Side-chain swaps in a nanobody against a DUF2442 protein

The surface this nanobody covers is a patch of loops and helices on a bacterial DUF2442 domain-containing protein, where hydrophobic side chains lie among acidic ones.

Target sequence: MKIIEKYQEEIQDLAIKSAHYIGDFAIRISFSDGAEKLVDFKPFLNANNHPEIKKYEKEENFKQFKIMNGNLDWNDFELCFPFEDLYHNTILHEESSAIS

Starting nanobody: QVQLVESGGGLVQAGDSLTLSCAASGRTSSLKVMGWFRQHPGKEREFVASIHLRYSSKYYADSVKGRFTISRDDVKNMVYLQMNSLKPEDTAVYYCAASPFPVILTSPSLVDYWGQGTQVTVSS

Folding the sequences together gives this model.
């Protein structure tokens, strides 16, 4: 019986391999399974009113992300998104936004 | 319109285990994440653990990784913090936290709802 739970139940062993800023608060993210997602962070930034997050509305601050422990990180864990929301591209949407 | 109530705090000795509980009530269906923070005397609240309410993925501060486990019970709207191998430096007021935004609750500024806190004291 383990008392330590895994960080990511559904997508264990997946990690972000690379992330490239495309412009206009969009990042192209490549995952270790070969998946590639273009994630638009602008809706999150526009909806979030927390003062410490407002600084990321400046592109120069937003671009300073790093890959840490297989996930995106801004400024030593000041802003992090759940891995599953990046992988499923669901930052502001519960349901799939993928349209055929 | 979310209320969070913590329980399970107390006085224990170094090496002991303790389980904290957080009951959420109100408009809980809007919540995306929940977590735990702690506040040492004279310090700012610091991140302990965060759990995604849809995917159940968990994130921990390095200082508690391997010793603490966050978990949840969706039916009861409960989140738990299992604290094993407690140390005197774990002495703090522990706060339940929640947000309707899909962020890892790594900073107090990301939290939309707080509990009132529960004291954990670990004597050497």
């Amino acid at each position: 019986m383990k008392i330590i739970e895994k960080y990511q139940e559904e997508i264990q062993d997946l990690a972000i391999k690379s992330a490239h800023y495309i412009g206009d608060f969009a990042i192209r993210i490549s995952f270790s399974d070969g998946a590639e997602k273009l994630v638009d962070f602008k809706p999150f930034l526009n909806a979030n009113n927390h003062p410490e997050i407002k600084k990321y509305e400046k592109e120069e601050n937003f671009k300073q992300f790093k890959i840490m422990n297989g996930n995106l990180d801004w400024n030593d864990f000041e802003l992090c998104f759940p891995f599953e929301d990046l992988y499923h591209n669901t930052i502001l949407h519960e349901e799939s936004s993928a349209i055929s | 319109q979310v209320q969070l109530v913590e329980s399970g705090g107390g006085l224990v000795q170094a090496g002991d285990s303790l389980t904290l509980s957080c009951a959420a009530s109100g408009r809980t269906s809007s919540l995306k994440v929940m977590g735990w923070f702690r506040q040492h005397p004279g310090k700012e609240r610091e991140f302990v653990a965060s759990i995604h309410l849809r995917y159940s993925s968990k994130y921990y501060a390095d200082s508690v990784k391997g010793r603490f486990t966050i978990s949840r019970d969706d039916v009861k709207n409960m989140v738990y913090l299992q604290m094993n191998s407690l140390k005197p430096e774990d002495t703090a007021v522990y706060y339940c936290a929640a947000s309707p935004f899909p962020v890892i609750l790594t900073s107090p500024s990301l939290v939309d709802y707080w509990g009132q806190g529960t004291q954990v004291t670990v004597s050497s």

Numbering runs sequentially along each chain, with no antibody scheme. All structures and binding outcomes here are computed, and none is measured.

At the start, the binder's CDR3 lies across target Phe44, His50 to Ile53, and Phe77 to Pro82, with binder Ile104 hydrogen bonding backbone to backbone with target Cys80. CDR2 covers target Pro82 to His88 and, with the adjoining framework, reaches target Tyr7 to Glu9. Each trial makes its swaps in the template, meaning the best binder so far.

1. Y59N, P102E and S109K give a variant predicted to bind far less strongly than the starting template. In that template, binder Tyr59 hydrogen bonds to the backbone of target Phe83, Ser109 bonds to target His50 and Glu52, and Pro102 grazes a mostly hydrophobic spot beside target Asp85. A glutamate there might be both poorly solvated and repelled, but the variant has no reliable modelled placement to check this against. The swaps are dropped.

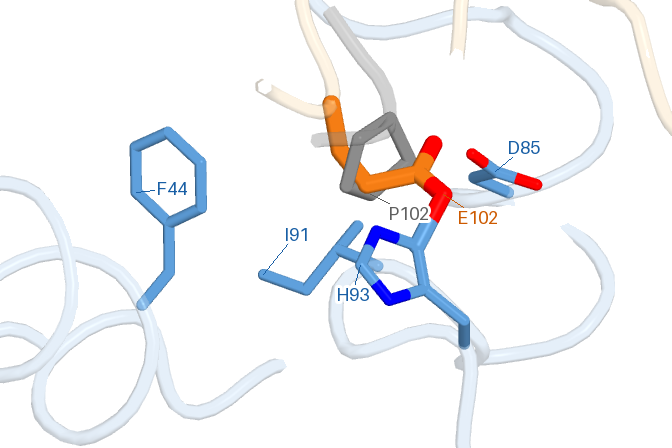
P102E near target Phe44, Asp85, Ile91 and His93, with the old side chain gray, the new one orange and target residues blue. Dashes in these pictures mark polar contacts in a single prediction; the discussion ignores those that don't recur across predictions.

2. With S57K, Y59W and S109D, binding is expected to fall steeply, and again the complex is too uncertain to read. Binder Ser57 had hydrogen bonded to target Glu84, and tryptophan lacks the hydroxyl of Tyr59. Aspartate at 109 would also face the negative charge of target Glu52. Any of these could contribute, and the template stays.

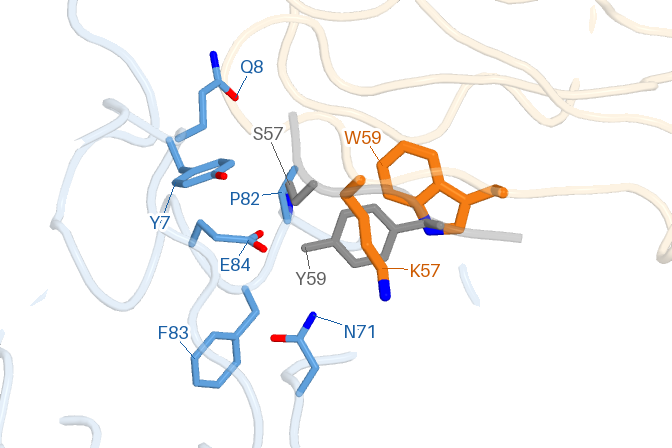
Y59W and S57K near target Gln8, Asn71, Phe83 and Glu84.

3. F101L, T106R and S109R versus the template: the variant is predicted to bind tighter. Binder Arg109 keeps the backbone bond to target His50 and adds salt bridges to target Glu52 and Glu78, a plausible source of the gain. Leu101 trades target Phe44 and Ala47 for Ile53, while Arg106 still rests against target Phe77. As the binder resettles, its Tyr55 picks up target Pro82 and Asp85, though its His52 and Tyr59 lose hydrogen bonds. All three swaps enter the template.

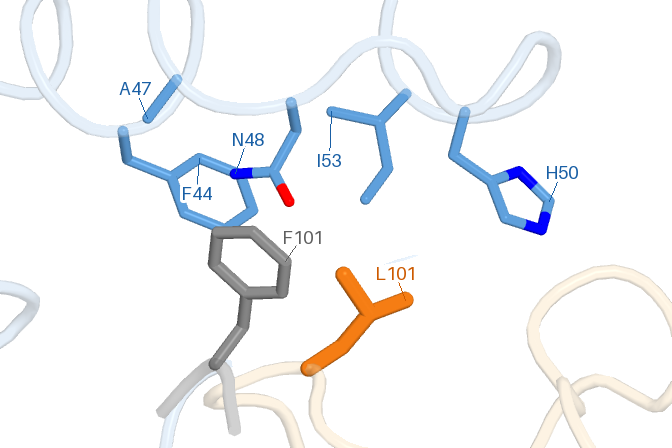
F101L among target Phe44, Ala47, Asn48, His50 and Ile53.

4. The S99Y, V103I variant, set against this template, is a much weaker binder in the prediction. Binder Ile103 extends valine's contact with target Phe44 to Ile53, Leu79 and Phe81, yet the binder moves and its Ile104 loses target Phe81. Neither serine nor tyrosine at 99 holds a steady target contact, so any harm from the larger ring would be indirect, perhaps through the shape of CDR3. The pair is set aside.

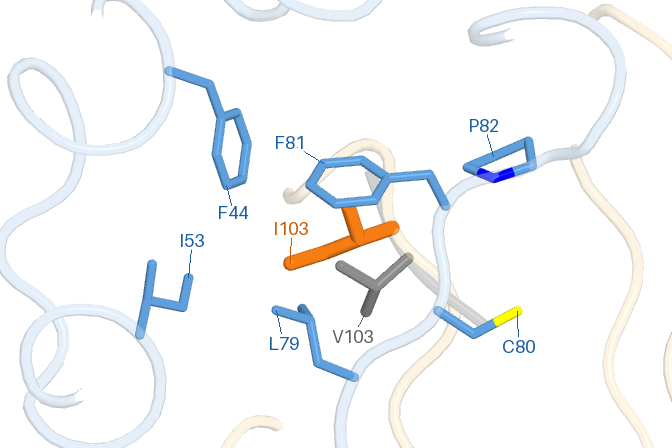
V103I beside target Phe44, Ile53, Leu79 and Phe81.

5. If the binder takes on Y55F, R109D and L110M, its predicted engagement is badly impaired. Asp109 replaces the salt bridges with a negative charge close to target Glu52 and loses the bond to target His50. Phe55, lacking a hydroxyl, gives up the hydrogen bond to target Asp85 and moves toward target His88. Met110 adds contact with target Glu52 and Glu78, apparently too little to compensate. Nothing carries forward.

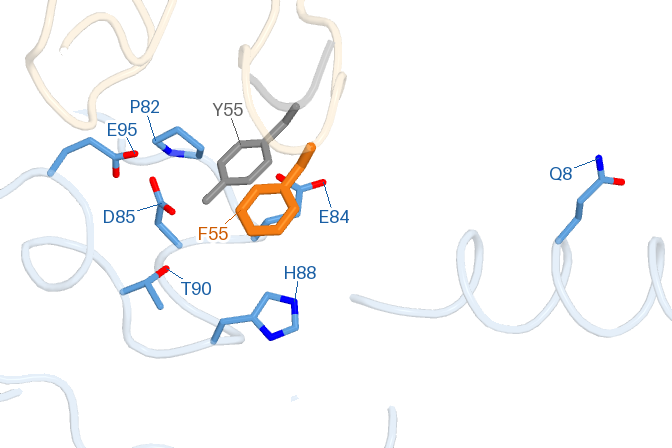
Y55F near target Pro82, Glu84, Asp85 and His88.

6. For L101Y, I104L and S107R, the modelled binding is weaker than the template's. Binder Arg107 looks well placed, bonding to the backbone of target Asn75 and Asp76 and forming a salt bridge with Asp76. However, Leu104 loses target Phe81, Tyr101 exchanges target Ile53 for His50, and binder Tyr55 slips off target Pro82 and Asp85. The lost packing may outweigh the new polar bonds, so the template is unchanged.

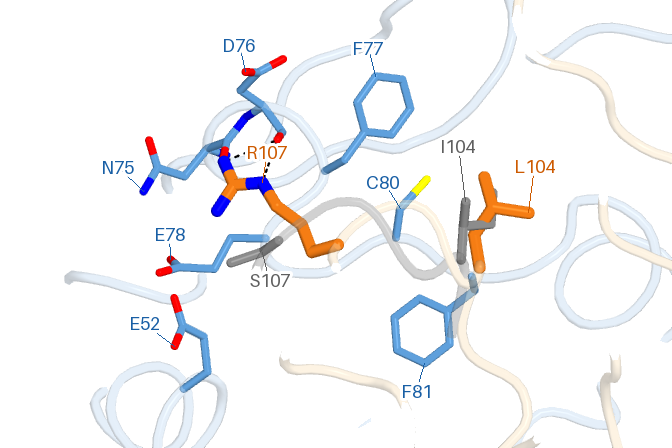
I104L and S107R along target Asn75 to Glu78, Cys80 and Phe81.

7. Once V103I, I104L and R106G are made, binding is expected to decrease. Binder Ile103 touches target Phe81 in place of Phe44, while Leu104 loses Phe81. Gly106 makes a backbone hydrogen bond with target Phe77 but has no side chain to lay against it. Binder Tyr55 again leaves target Pro82 and Asp85. Thinner hydrophobic coverage is a reasonable explanation, and these swaps are not kept.

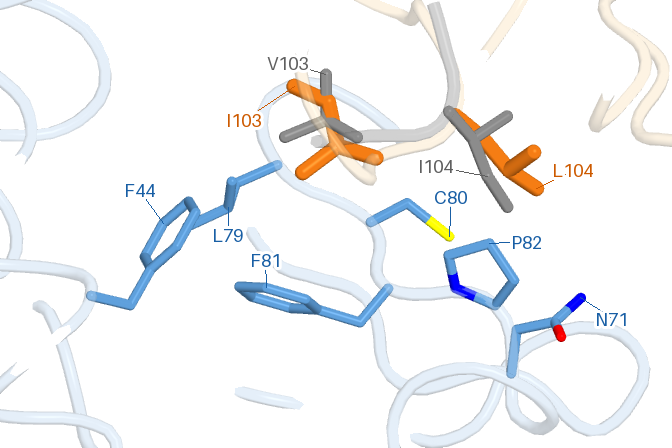
I104L and V103I near target Phe44, Cys80, Phe81 and Pro82.

8. S56T and V103I versus the template: the prediction is tighter binding. Binder Ile103 keeps target Phe44 and adds Phe81, so its extra methyl group plausibly fills space between the rings, and binder Leu110 gains target His50. Position 56 has no steady target contact either way, although an indirect effect remains possible. This suggests that the losses in trials 4 and 7 owe more to the companion swaps than to V103I. Both changes join the template.

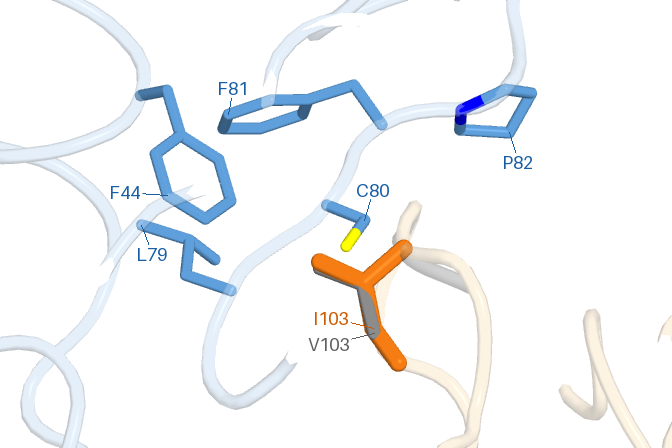
V103I with target Phe44, Leu79 and Phe81.

9. The H52Y, I104Y variant is predicted to be a weaker binder than the updated template. Binder residue 52 still lies against target Pro82, and Tyr104 keeps both the backbone bond to target Cys80 and the contacts with Cys80 to Pro82. The binder shifts, bringing its Ile103 against target Leu79 and Cys80. These contacts do not explain the loss, and the template stands.

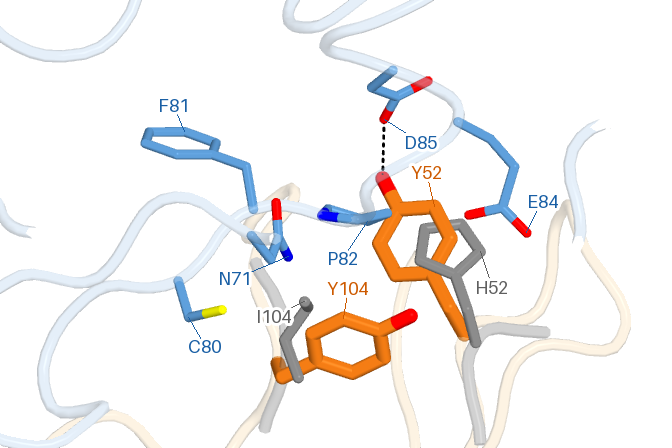
I104Y and H52Y around target Cys80, Phe81, Pro82 and Asp85.

10. If the binder takes on K58T and I104L, engagement will likely be severely impaired. Binder position 58 has no steady target contact before or after, and Leu104 meets the same target residues as isoleucine, so there is no visible cause. Isoleucine branches closer to the backbone and may hold the loop in a better shape, but that is conjecture. The pair is dropped.

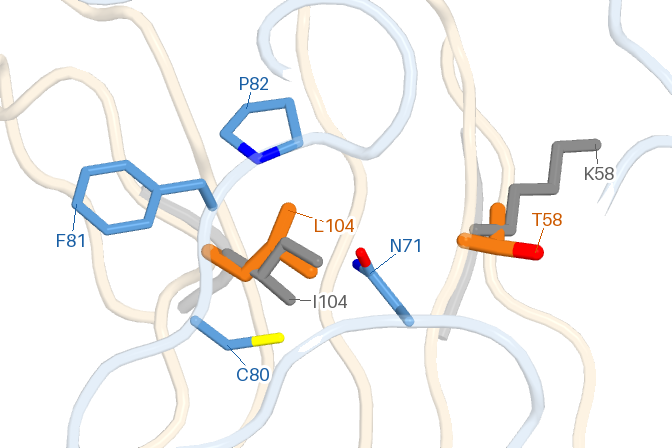
I104L and K58T, shown with target Asn71, Cys80, Phe81 and Pro82.

11. With H52F, S57N and I103V, the variant binds far less strongly in the model. Binder Phe52 still covers target Pro82, Asn57 still hydrogen bonds to target Glu84, and Val103 touches target Phe44, Leu79 and Phe81. Returning to valine undoes part of trial 8 and may loosen the fit, but the contacts leave so large a drop unexplained. None is kept.

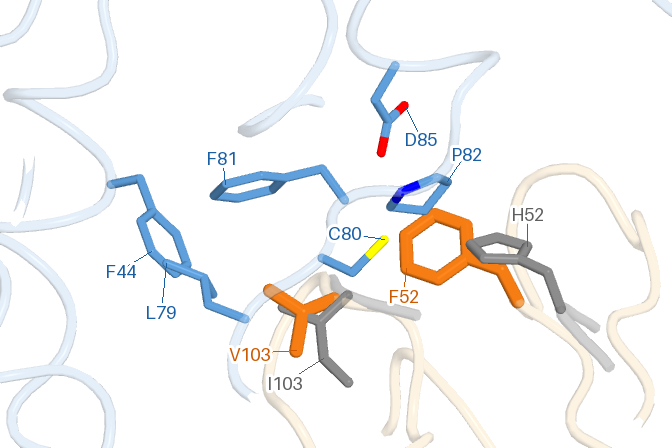
I103V and H52F near target Phe44, Leu79, Phe81 and Pro82.

12. Given Y55F, L101W and R109Y, binding is expected to decrease sharply. Binder Tyr109 still touches target Glu52 but loses the salt bridges and the bond to target His50, while Phe55 again loses target Pro82 and Asp85. The bulky Trp101 leaves target His50 and Ile53 for Phe44, Ala47, Asn48 and His93, and binder Pro102 comes off Phe44. As in trial 5, removing both the hydroxyl at 55 and the positive charge at 109 looks costly. The template stays.

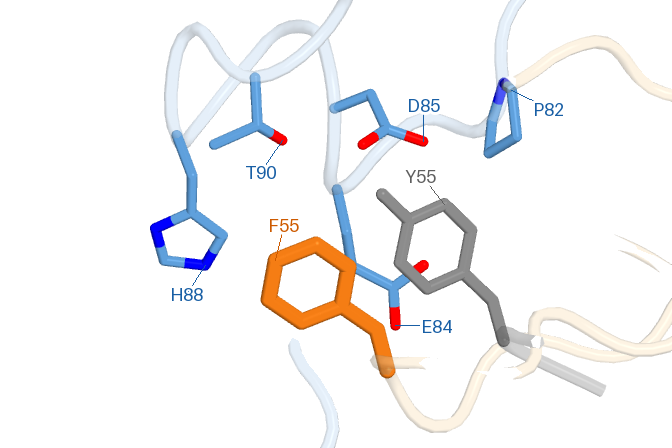
Y55F beside target Pro82, Glu84, Asp85, His88 and Thr90.

13. Y55D and I103K versus the template: predicted binding is far weaker, with no dependable docked arrangement. Judging from the template, aspartate would replace a ring lying against target Glu84 and Asp85 with a like charge. Lysine would put a charge between target Phe44 and Phe81, where isoleucine's hydrocarbon sits. Either mismatch could be enough, and both are discarded.

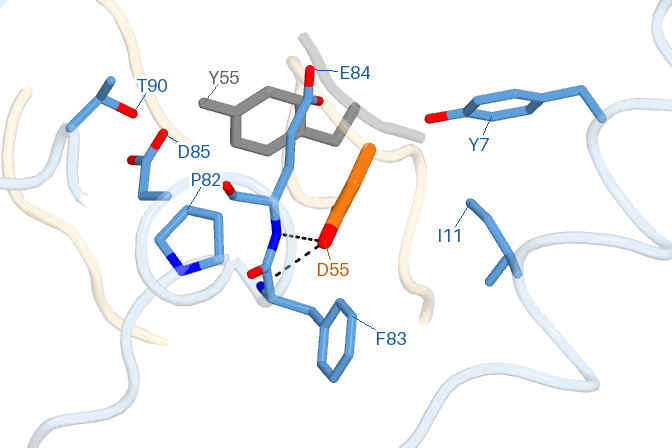
Y55D near target Pro82, Glu84, Asp85 and Thr90.

14. The K32R, R54Y variant comes out as a roughly equivalent binder in the prediction. In CDR1, binder residue 32 only brushes target His93, whether lysine or arginine. Binder Arg54 also just grazes His93, and Tyr54 has a similarly faint contact with target Ile4. Both positions seem peripheral in this template, which is retained.

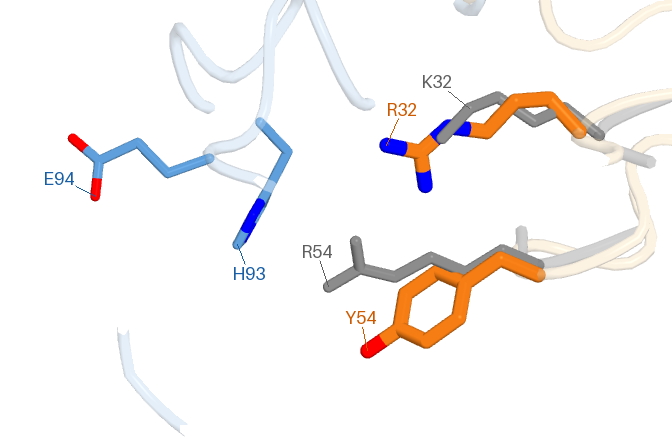
R54Y and K32R near target His93 and Glu94.

15. If the binder takes on H52R and I104L, its engagement will likely be impaired. Binder Arg52 keeps target Pro82 and gains salt bridges to target Glu84 and Asp85, while Leu104 keeps isoleucine's contacts. But the binder moves, and its Tyr55 loses target Pro82, Glu84 and the bond to Asp85, with binder Tyr59 taking up some of that surface. Arginine may be competing with Tyr55, though the leucine could equally be responsible. Neither is kept.

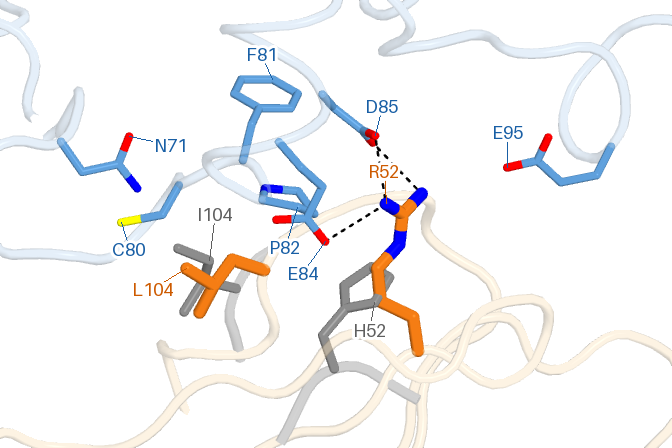
I104L and H52R along target Cys80 to Pro82, Glu84 and Asp85.

16. For Y55G, P102K and L110D, predicted binding is far below the template's, and the model finds no convincing way to seat the binder. Glycine removes the ring that covered target Pro82, Glu84 and Asp85. Lysine brings a charge to where binder Pro102 met target Phe44, and aspartate replaces a leucine lying against target His50, Ile53 and the acidic Glu52. All three look unsuitable, and they are dropped together.

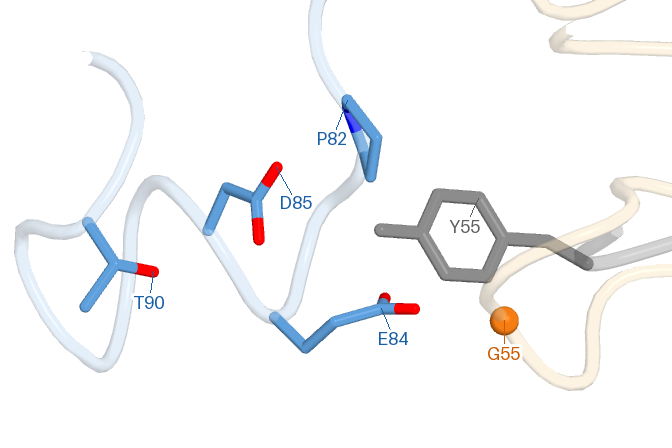
Y55G with target Pro82, Glu84, Asp85 and Thr90.

17. Once V33D, H52R and R106A are in place, binding is expected to drop a long way. Binder Arg52 forms a salt bridge with target Asp85, but binder Tyr55 again loses packing, here with target Pro82 and Asp85. Ala106 scarcely reaches target Phe77. Position 33 has no steady target contact, though a charge replacing valine might disturb the nanobody's own packing. The template is unchanged.

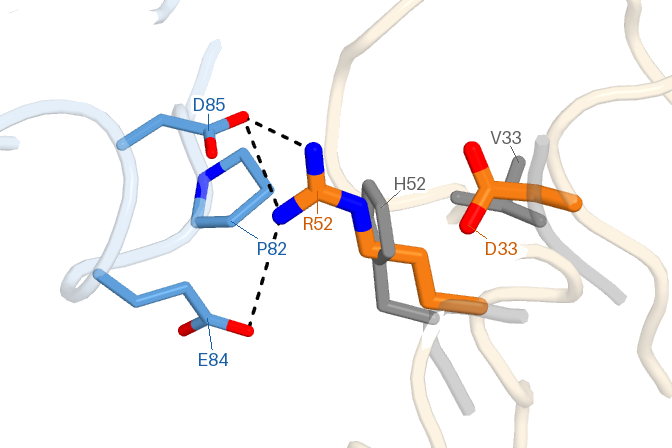
H52R and V33D, shown with target Pro82, Glu84 and Asp85.

18. L101F, I103M and I104L versus the template: the variant is predicted to bind much more weakly. Binder Phe101 spreads over target Phe44, Ala47, Asn48, His50 and His93 but leaves Ile53. Met103 trades target Phe81 for Ile53 and Leu79, Leu104 keeps only side-chain contact with target Cys80 and loses its backbone bond, and binder Arg106 leaves target Phe77. Extra contact at 101 apparently cannot make up for loosening the middle of the loop. These swaps go no further.

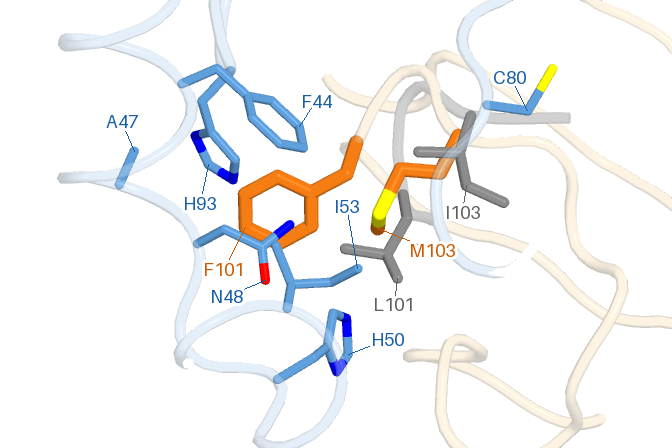
I103M and L101F among target Phe44, Asn48, His50, Ile53 and Cys80.

19. The H52Y, K58T, S107R variant, set against the template, is predicted to be a stronger binder. Where serine merely touched target Glu78, binder Arg107 forms a salt bridge with it and hydrogen bonds to the backbone of target Asn75 and Asp76. Tyr52 stays against target Pro82, and Thr58 has no steady contact. In the shifted complex, binder Arg54 pairs with target Asp85, while Leu101 loses target Ile53. Arg107 is the most visible contributor, though it is not isolated. Each of these swaps appeared earlier beside a change at 104, which points suspicion at that position. All three are kept.

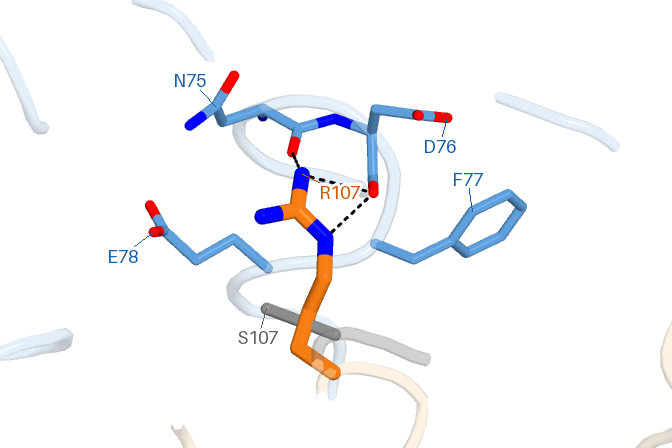
S107R with target Asn75, Asp76, Phe77 and Glu78.

The best design overall is the trial 19 variant, carrying H52Y, S56T, K58T, F101L, V103I, T106R, S107R and S109R. It is predicted to bind far better than the start, with a confidently modelled interface.

Final nanobody: QVQLVESGGGLVQAGDSLTLSCAASGRTSSLKVMGWFRQHPGKEREFVASIYLRYTSTYYADSVKGRFTISRDDVKNMVYLQMNSLKPEDTAVYYCAASPLPIILRRPRLVDYWGQGTQVTVSS

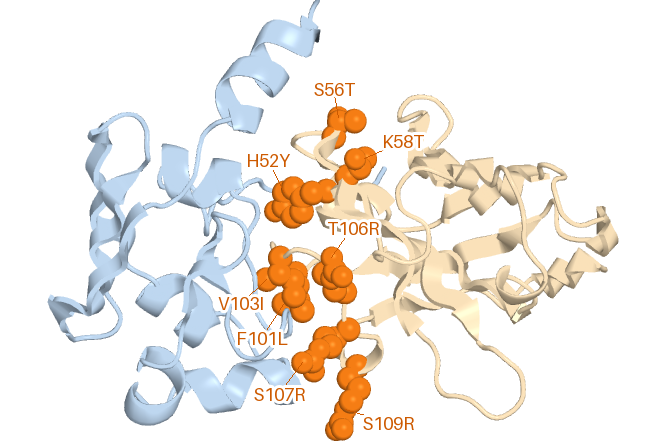
The final complex, with the target pale blue, the binder pale orange and side chains that differ from the start as orange spheres.

The predictions favor a hydrophobic CDR3 center flanked by arginines. Binder Ile103 sits against target Phe44 and Phe81, and Ile104 covers target Cys80 to Pro82 while bonding to the Cys80 backbone. Every variant that replaces Ile104 fares worse, though always with other swaps present. Binder Leu101, Pro102 and Leu110 supply nonpolar contact around target Phe44, His50 and Ile53. Arginines at 107 and 109 meet target Glu78 and Glu52, and Arg106 lies against target Phe77.

In CDR2, the predictions favor Tyr55, whose ring covers target Pro82 and whose hydroxyl can bond to target Asp85 and Thr90. It is supported by Tyr52 against target Pro82, Ser57 bonding to target Glu84, and Arg54 pairing with target Asp85.

The models disfavor designs with charges at binder positions 102 or 103, acids at 55, 109 or 110, larger rings at 101, or very small residues at 106, although these all come in combination with other swaps. Added salt bridges, as with arginine at 52, do not appear to pay off when the packing of Tyr55 is lost.